# A minibinder against a bacterial fibronectin type-III domain

The target, from a fibronectin type-III domain-containing protein of Bacilli: MLKLHPNAPQKPAIPTNLTGTTTVTQANLTWDDAAGATNYSIYRDGEKVGDSAIASYKDTNLTADTEYSYQVTATNESGESDKSTELKLKTSAGSGK

The starting design, a 92-residue minibinder: EPERLSEEVIEAALRIFREYRREVRETGEPPRSPRLFEDADGNTYAARVIRGGNLKIYNLDTGRPLRFPAQLSPAQRREYRRLRREYRRLLQ

Predicted structure:
């Protein structure tokens, strides 16, 4: 009989709707809350650059006039989701706005 | 050093809570992502209301949550409690 609730918790859903804006040296990212997530990991150009307990992240110390590729994963005690779709953002050229 | 909430940050966070309440009234669903704002010094914050009605604020420059609602005036605390009650009711 299969009426018992299994005790195998699930990894979180993959984050969706990753968006962002940039300045000359910063990127502000937001995404939709992922079901089951207790934390998020942020990847820039394939490298983990930080964690966040909320569906947002501020990346700093970026180079002006440079394209960066971001992905986000959701995490909980059961593991890490697959990476989101890629978001490409380009920092401003620096000067004058 | 302990981070203090300025009046500016408190007011922006309460405004975001009123927006969450309005969106639930109008659409039946809370916003899916946090709302961002900056203070006059260029710090970036994210705020969201969870389904239980608690307002959460994070300083994105430090990555840490702020202590809220502990720093509210009595009038602000009364408004916060009212917002929480209605928000929870709308989502039940």
């Amino acid at each position: 009989m299969l009426k018992l609730h299994p005790n195998a918790p699930q990894k979180p859903a993959i984050p969706t709707n990753l968006t962002g804006t940039t300045t000359v040296t910063q990127a502000n990212l937001t995404w939709d809350d992922a079901a089951g997530a207790t934390n998020y990991s942020i990847y820039r150009d394939g490298e983990k650059v930080g964690d966040s307990a909320i569906a947002s992240y501020k990346d700093t110390n970026l180079t002006a006039d440079t394209e960066y590729s971001y992905q986000v994963t959701a995490t909980n005690e059961s593991g890490e989701s697959d990476k989101s779709t890629e978001l490409k953002l380009k920092t401003s050229a620096g000067s004058g706005k | 050093e302990p981070e203090r909430l300025s009046e500016e940050v408190i007011e922006a966070a309460l405004r975001i809570f009123r927006e969450y309440r309005r969106e639930v009234r109008e659409t039946g669903e809370p916003p899916r992502s946090p709302r961002l704002f900056e203070d006059a010094d260029g710090n970036t914050y994210a705020a969201r209301v969870i389904r239980g009605g608690n307002l959460k604020i994070y300083n994105l420059d430090t990555g840490r949550p702020l202590r809220f609602p502990a720093q509210l005036s009595p009038a602000q605390r009364r408004e916060y409690r009212r917002l929480r009650r209605e928000y929870r009711r709308l989502l039940q």

The site combines target strand residues, including Thr19, Asn28, Thr30, Ser56 and Lys58, with loop residues Asn17, Trp31 to Ala35, and Ala53 to Ala55. The binder meets it with three strands and nearby loops. All structures and outcomes here are computed predictions, plausible but unverified by experiment.

## The loop at binder position 33 and the nearby strands

Trial 1 is Ser33→Lys, and binding is predicted to improve. In this binder loop, serine only grazes target Trp31 and Asp32. Lysine packs against both, reaches target Asn17 and Thr30, and hydrogen-bonds to Thr19 and the Asn17 backbone. Its reach may help in this setting, and the variant becomes the working design.

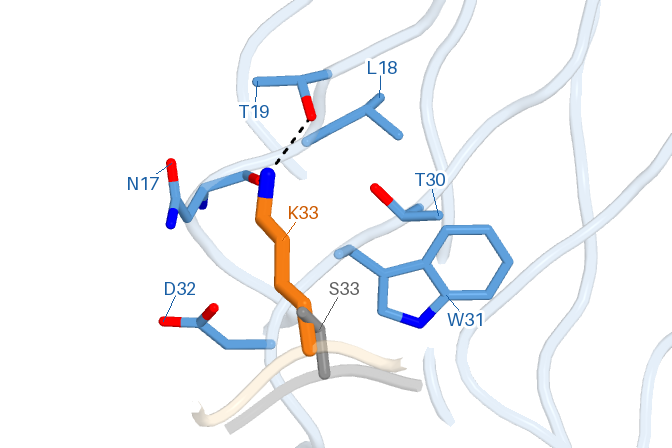
Ser33→Lys near target Asn17, Thr19 and Thr30 to Asp32, with the old side chain gray, the new one orange and target residues blue. Throughout, dashed lines are the polar contacts of just the one model drawn; the description keeps to bonds found in a majority of the models.

In trial 2, predicted binding strength for Leu36→Ile + Arg48→Tyr is level with the working design. On the binder's first strand, Ile36 keeps the contact with target Thr30 and adds Asn28. On the second, Tyr48 trades a salt bridge to target Asp33 for packing on Ile54, while binder Lys33 loses target Thr30. Gains and losses may cancel, and neither mutation is kept.

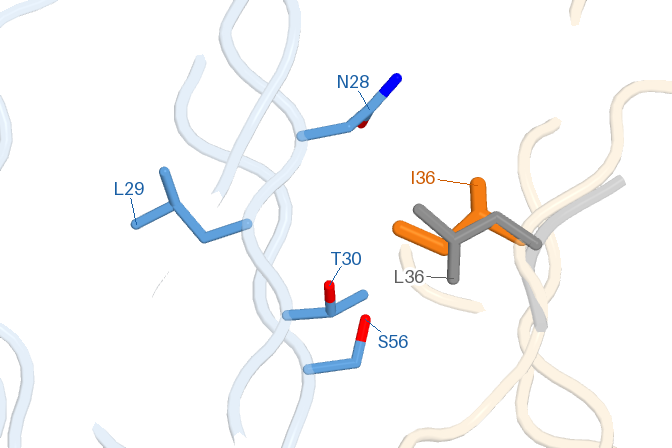
Leu36→Ile beside target Asn28, Thr30 and Ser56.

Trial 3 assesses Arg48→Glu + Tyr58→Asn; the modelled binder falls far short of the working design and has no reliable pose. Glutamate would put a negative charge near target Asp33, and asparagine would replace a third-strand ring that rests on target Ile54. Either could be responsible.

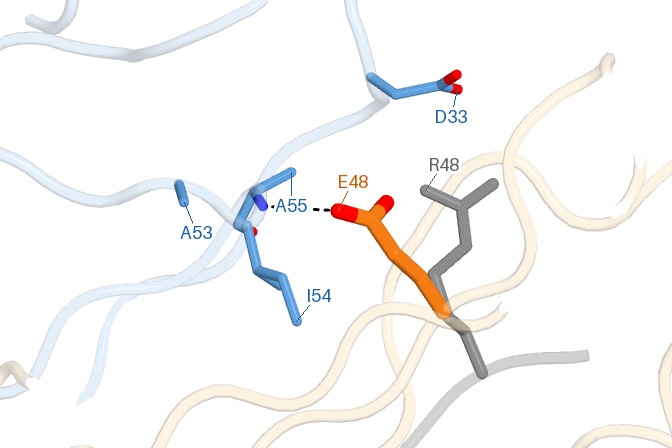
Arg48→Glu near target Asp33 and Ile54.

With Lys56→Arg in trial 4, predicted binding is essentially unaffected. Neither side chain at this third-strand position holds a steady target contact, and the charge is conserved. The working design keeps lysine.

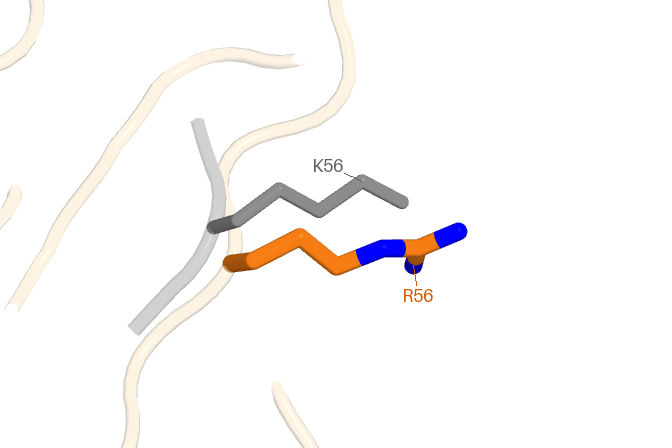
Lys56→Arg, with no target residue close enough to be drawn.

Binding strength for trial 5, Arg32→Ser + Leu36→Glu, is expected to be far lower, and the docking is uncertain. Binder Arg32 ordinarily lies against target Asp32, with a backbone-to-backbone hydrogen bond to Asp33. Serine could retain that bond but offers less packing, while glutamate puts a charge where leucine covers target Thr30. Their effects cannot be separated.

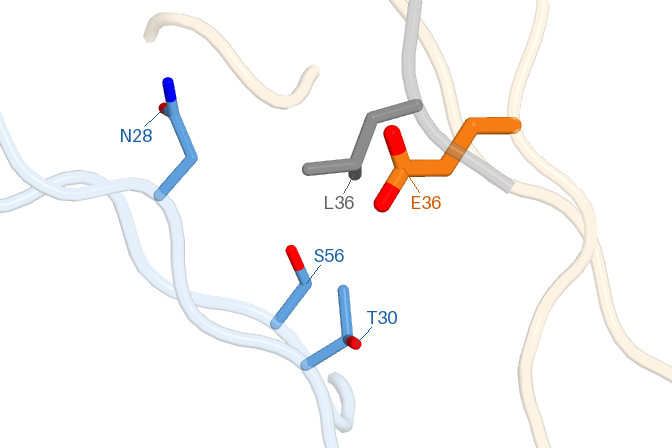
Leu36→Glu beside target Asn28, Thr30 and Ser56.

Trial 6 pairs Lys33→Arg + Leu60→Asn and is predicted to underperform badly. Arginine keeps lysine's hydrogen bonds and adds a salt bridge to target Asp32. In another binder loop, Asn60 replaces packing on target Ser56 and Lys58 with a hydrogen bond to Ser56, and binder Thr44 and Asp61 also stop packing on that lysine. Lost packing is a plausible cause, though neither mutation is isolated.

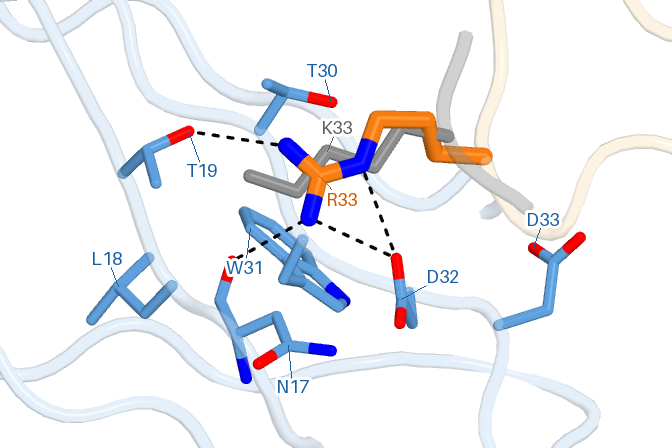
Lys33→Arg near target Asn17, Thr19 and Asp32.

For Leu36→Ser + Asp61→Phe, trial 7, computed binding suffers greatly and no dependable pose emerges. Serine offers target Thr30 less nonpolar surface, and phenylalanine cannot make the salt bridge that the binder's loop aspartate forms with target Lys58. Both losses could matter.

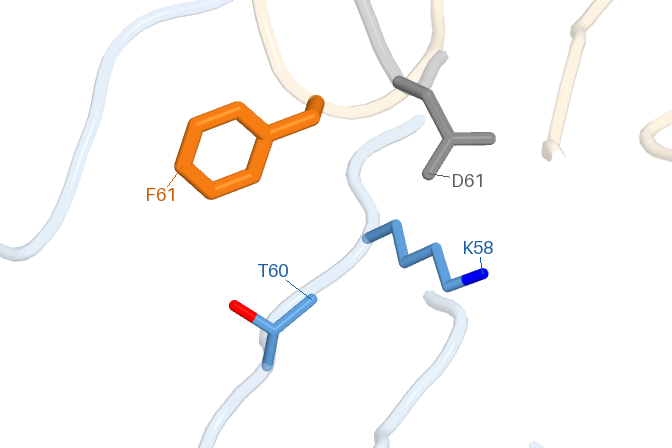
Asp61→Phe near target Lys58 and Thr60.

## Around target Asp33, Ile54 and the adjoining strands

In trial 8, Arg48→Met + Tyr58→Ala has higher predicted binding strength than the working design. Met48 gives up the salt bridge and packs on target Asp33 and Ile54, while Ala58 still touches Ile54. Binder Arg51 gains a hydrogen bond to the target Asp33 backbone and packing on Ala35. Binder Pro34 gains target Thr30, although binder Thr44 loses its packing on target Lys58.

A flexible nonpolar chain paired with a small one may let the surfaces fit more closely. The credit is shared, and both mutations join Lys33 in the working design.

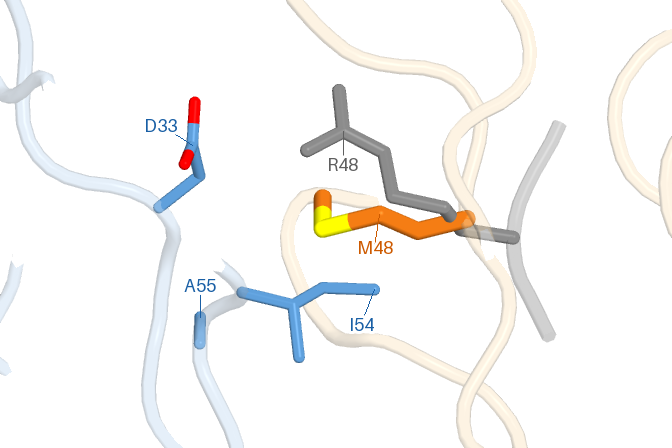
Arg48→Met beside target Asp33, Ile54 and Ala55.

Trial 9 assesses Arg51→Ser; the binder is predicted to do far worse. This loop arginine gives target Asp33 both a salt bridge and a backbone hydrogen bond, and packs on Ala35. Serine scarcely reaches either residue, and a new salt bridge from binder Arg32 to target Asp32 does not compensate. Length and positive charge both appear useful here.

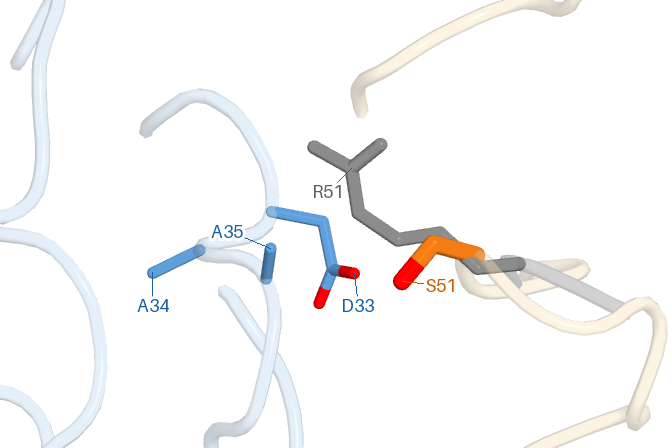
Arg51→Ser near target Asp33, Ala34 and Ala35.

With Leu36→Lys + Ile57→Pro in trial 10, predicted binding deteriorates sharply, leaving no trustworthy pose. Lysine brings a charge to the contact with target Thr30. Binder Ile57 only brushes target Ile54, but proline lacks a backbone hydrogen-bond donor and could distort the third strand.

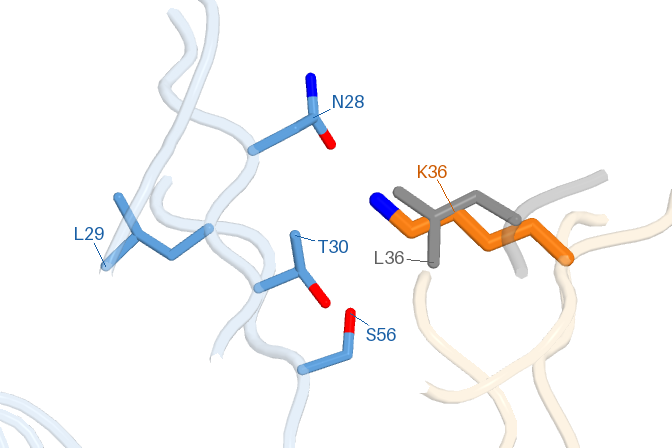
Leu36→Lys beside target Asn28, Thr30 and Ser56.

Expected binding strength for trial 11, Thr44→Val + Lys56→Phe, is much lower. Valine lacks the hydroxyl that bonds the binder's second strand to target Lys58. In the current working design, binder Lys56 bonds to the target Ala53 backbone and packs on Ile54; phenylalanine keeps only the packing. Binder Ala46 and Met48 also lose target Ile54, and Arg51 loses its bond to the target backbone, suggesting a wider disturbance from one or both mutations.

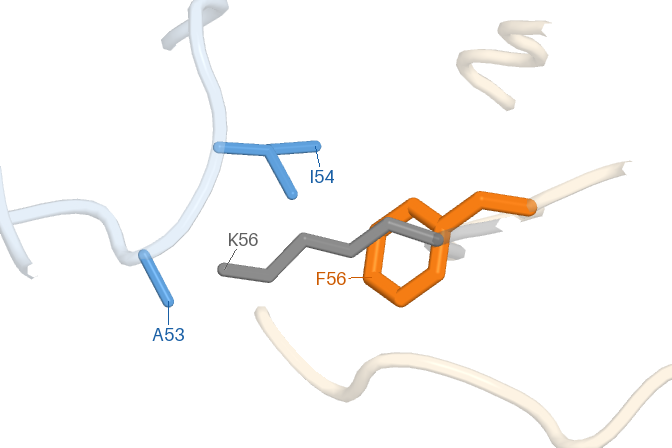
Lys56→Phe beside target Ala53 and Ile54.

Trial 12 assesses Leu60→Tyr alone; the modelled binder trails the working design by a wide margin and cannot be placed with confidence. Leucine fits against target Ser56 and Lys58, where a longer, rigid ring may not. Together with the asparagine in trial 6, this suggests a preference for a medium-sized aliphatic side chain.

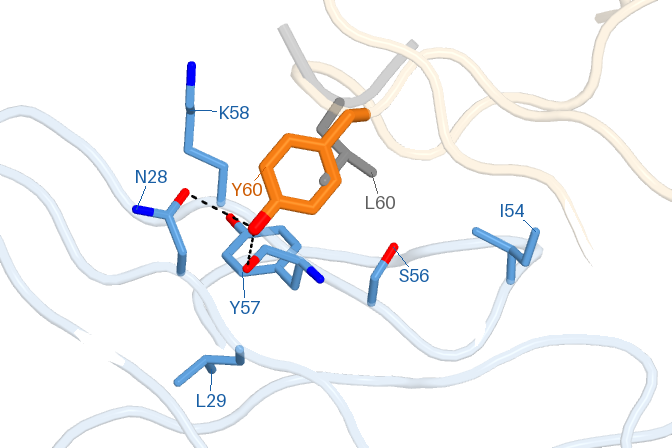
Leu60→Tyr near target Ser56, Tyr57 and Lys58.

For Ala46→Leu, trial 13, predicted binding drops steeply, again without a reliable pose. Alanine on the binder's second strand already packs on target Ile54, so there is probably no room for three more carbons.

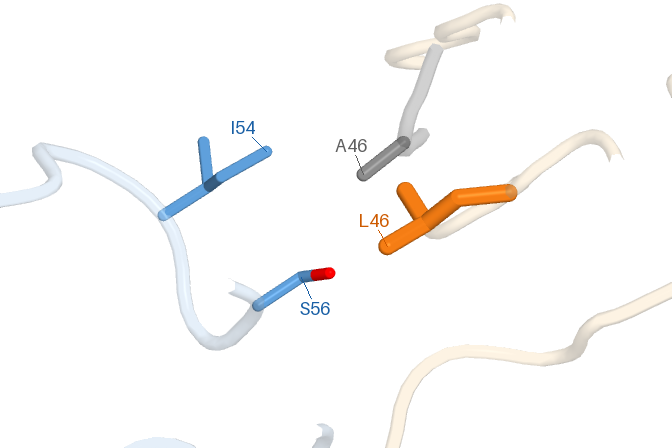
Ala46→Leu beside target Ile54 and Ser56.

## Around target Thr30 to Asp32

In trial 14, computed binding strength for Lys33→Ala is about level with the working design. Alanine loses the hydrogen bonds to target Asn17 and Thr19 and only skims Trp31 and Asp32. Those bonds therefore seem dispensable in this design, and the contacts do not explain why alanine matches lysine when serine, in an earlier design, did not. Lysine stays.

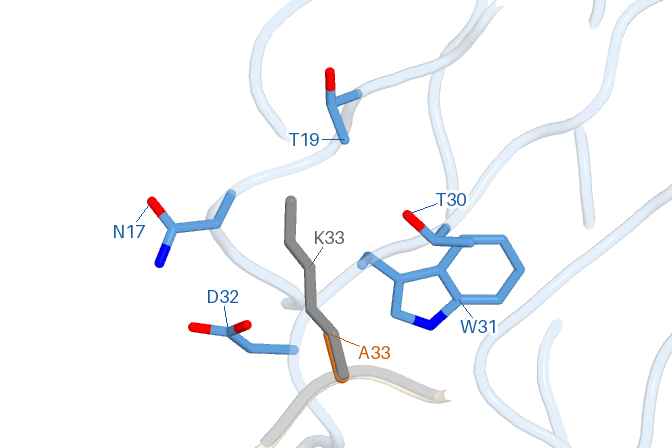
Lys33→Ala near target Asn17, Thr19, Trp31 and Asp32.

Trial 15 assesses Lys33→Val; the binder is expected to perform far below the working design. Valine makes only glancing contact with target Thr30 to Asp32, and binder Pro34 loses target Thr30. Since alanine does without the hydrogen bonds, a likelier cause is branching next to the backbone, which may shift the loop.

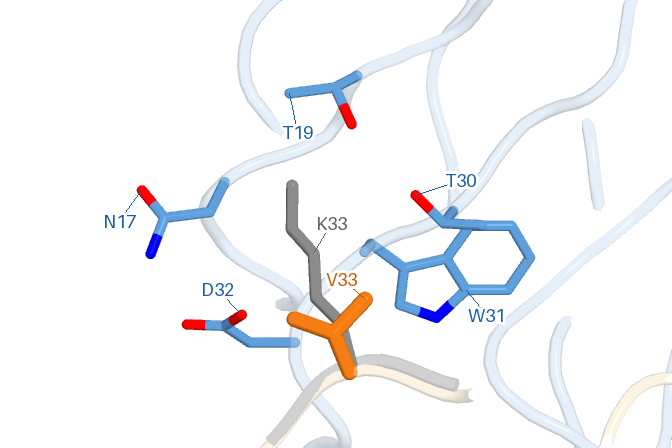
Lys33→Val near target Thr30, Trp31 and Asp32.

With Leu36→Ile + Ile57→Phe in trial 16, modelled binding suffers heavily. Ile36 just grazes target Thr30 and Ser56, and Phe57 is as marginal against target Ile54 as its predecessor. Binder Pro34 moves from target Thr30 to Ile54, binder Thr44 and Arg51 lose hydrogen bonds, and binder Arg32 gains a salt bridge to target Asp32. Ile36 was tolerated in trial 2, which casts suspicion on Phe57, but the background differs.

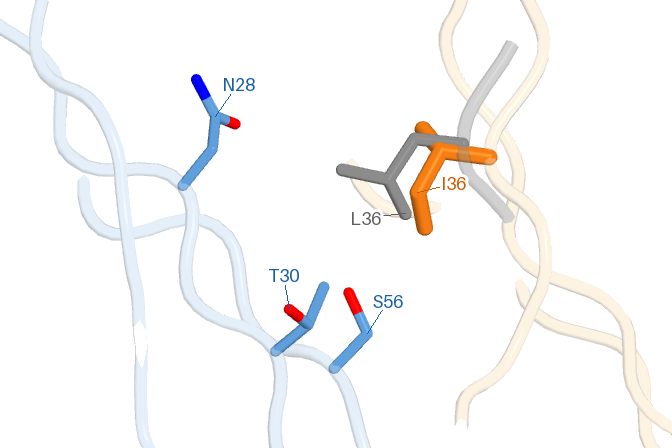
Leu36→Ile beside target Asn28, Thr30 and Ser56.

Predicted binding strength for trial 17, Lys33→Phe, is far lower. The ring makes little contact with target Trp31 and Asp32 and replaces neither hydrogen bond, while binder Leu60 loses its packing on target Lys58. Rigid bulk may displace the binder in a way that alanine and flexible lysine do not.

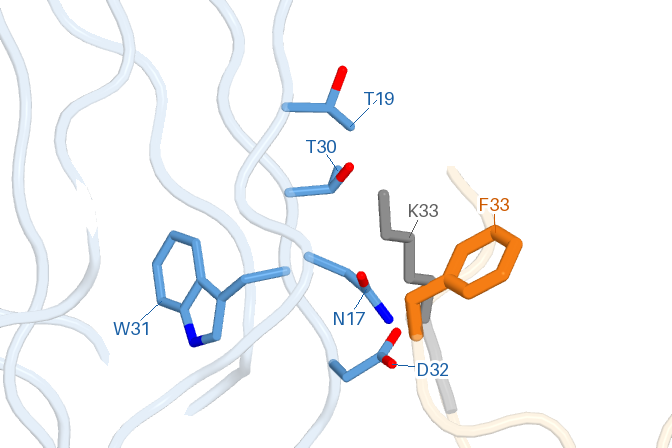
Lys33→Phe near target Thr19, Trp31 and Asp32.

Trial 18 assesses Lys33→Leu + Thr44→Asn; the binder is predicted to fare much worse, with its pose unresolved. Leucine would be another bulky nonpolar group in the loop, and asparagine may not reproduce threonine's hydrogen bond to target Lys58. Either may contribute.

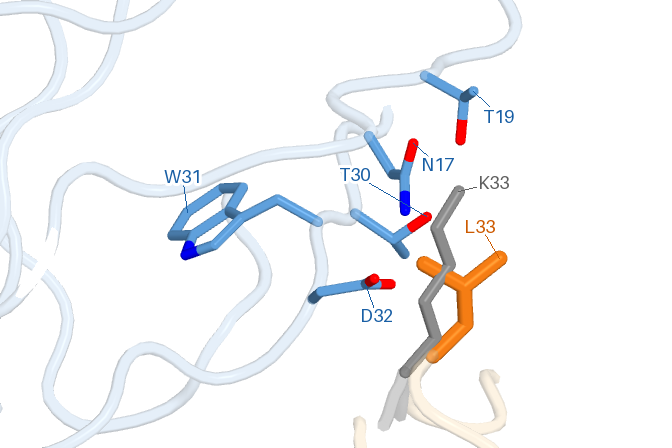
Lys33→Leu, laid onto the working design's pose, near target Asn17, Thr19 and Thr30 to Asp32.

## The interface as a whole

The best design is that of trial 8, carrying Ser33→Lys + Arg48→Met + Tyr58→Ala. It is predicted to bind far better than the starting design, and its modelled interface is confident.

Its sequence: EPERLSEEVIEAALRIFREYRREVRETGEPPRKPRLFEDADGNTYAAMVIRGGNLKIANLDTGRPLRFPAQLSPAQRREYRRLRREYRRLLQ

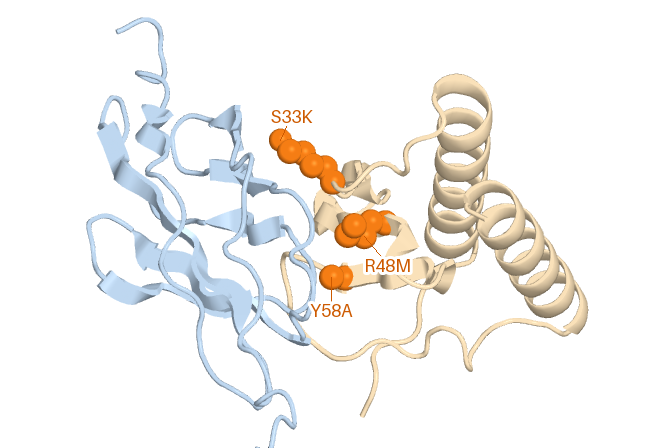
The final complex, with the target pale blue, the binder pale orange and side chains that differ from the start as orange spheres.

The predictions favor close nonpolar packing on target Ile54, supplied by binder Ala46, Met48 and Ala58, with polar contacts around it. Target Asp33 is best served by a long, positive side chain at binder position 51, alongside the backbone bond from binder Arg32. Target Ser56 and Lys58 favor leucine at binder position 60. Single mutations support Ala46, Arg51 and Leu60 directly.

Paired mutations give less certain support for an aliphatic residue at binder position 36 over target Thr30, for binder Thr44 and Asp61 as polar partners of target Lys58, and for binder Lys56 bonding to the target Ala53 backbone. Binder position 33 accepts lysine or alanine.

The predictions argue against valine or phenylalanine at binder position 33, extra bulk at 46 or 60, and shortening Arg51. More tentatively, they disfavor charged or small polar residues at 36, glutamate at 48, and proline or phenylalanine at 57.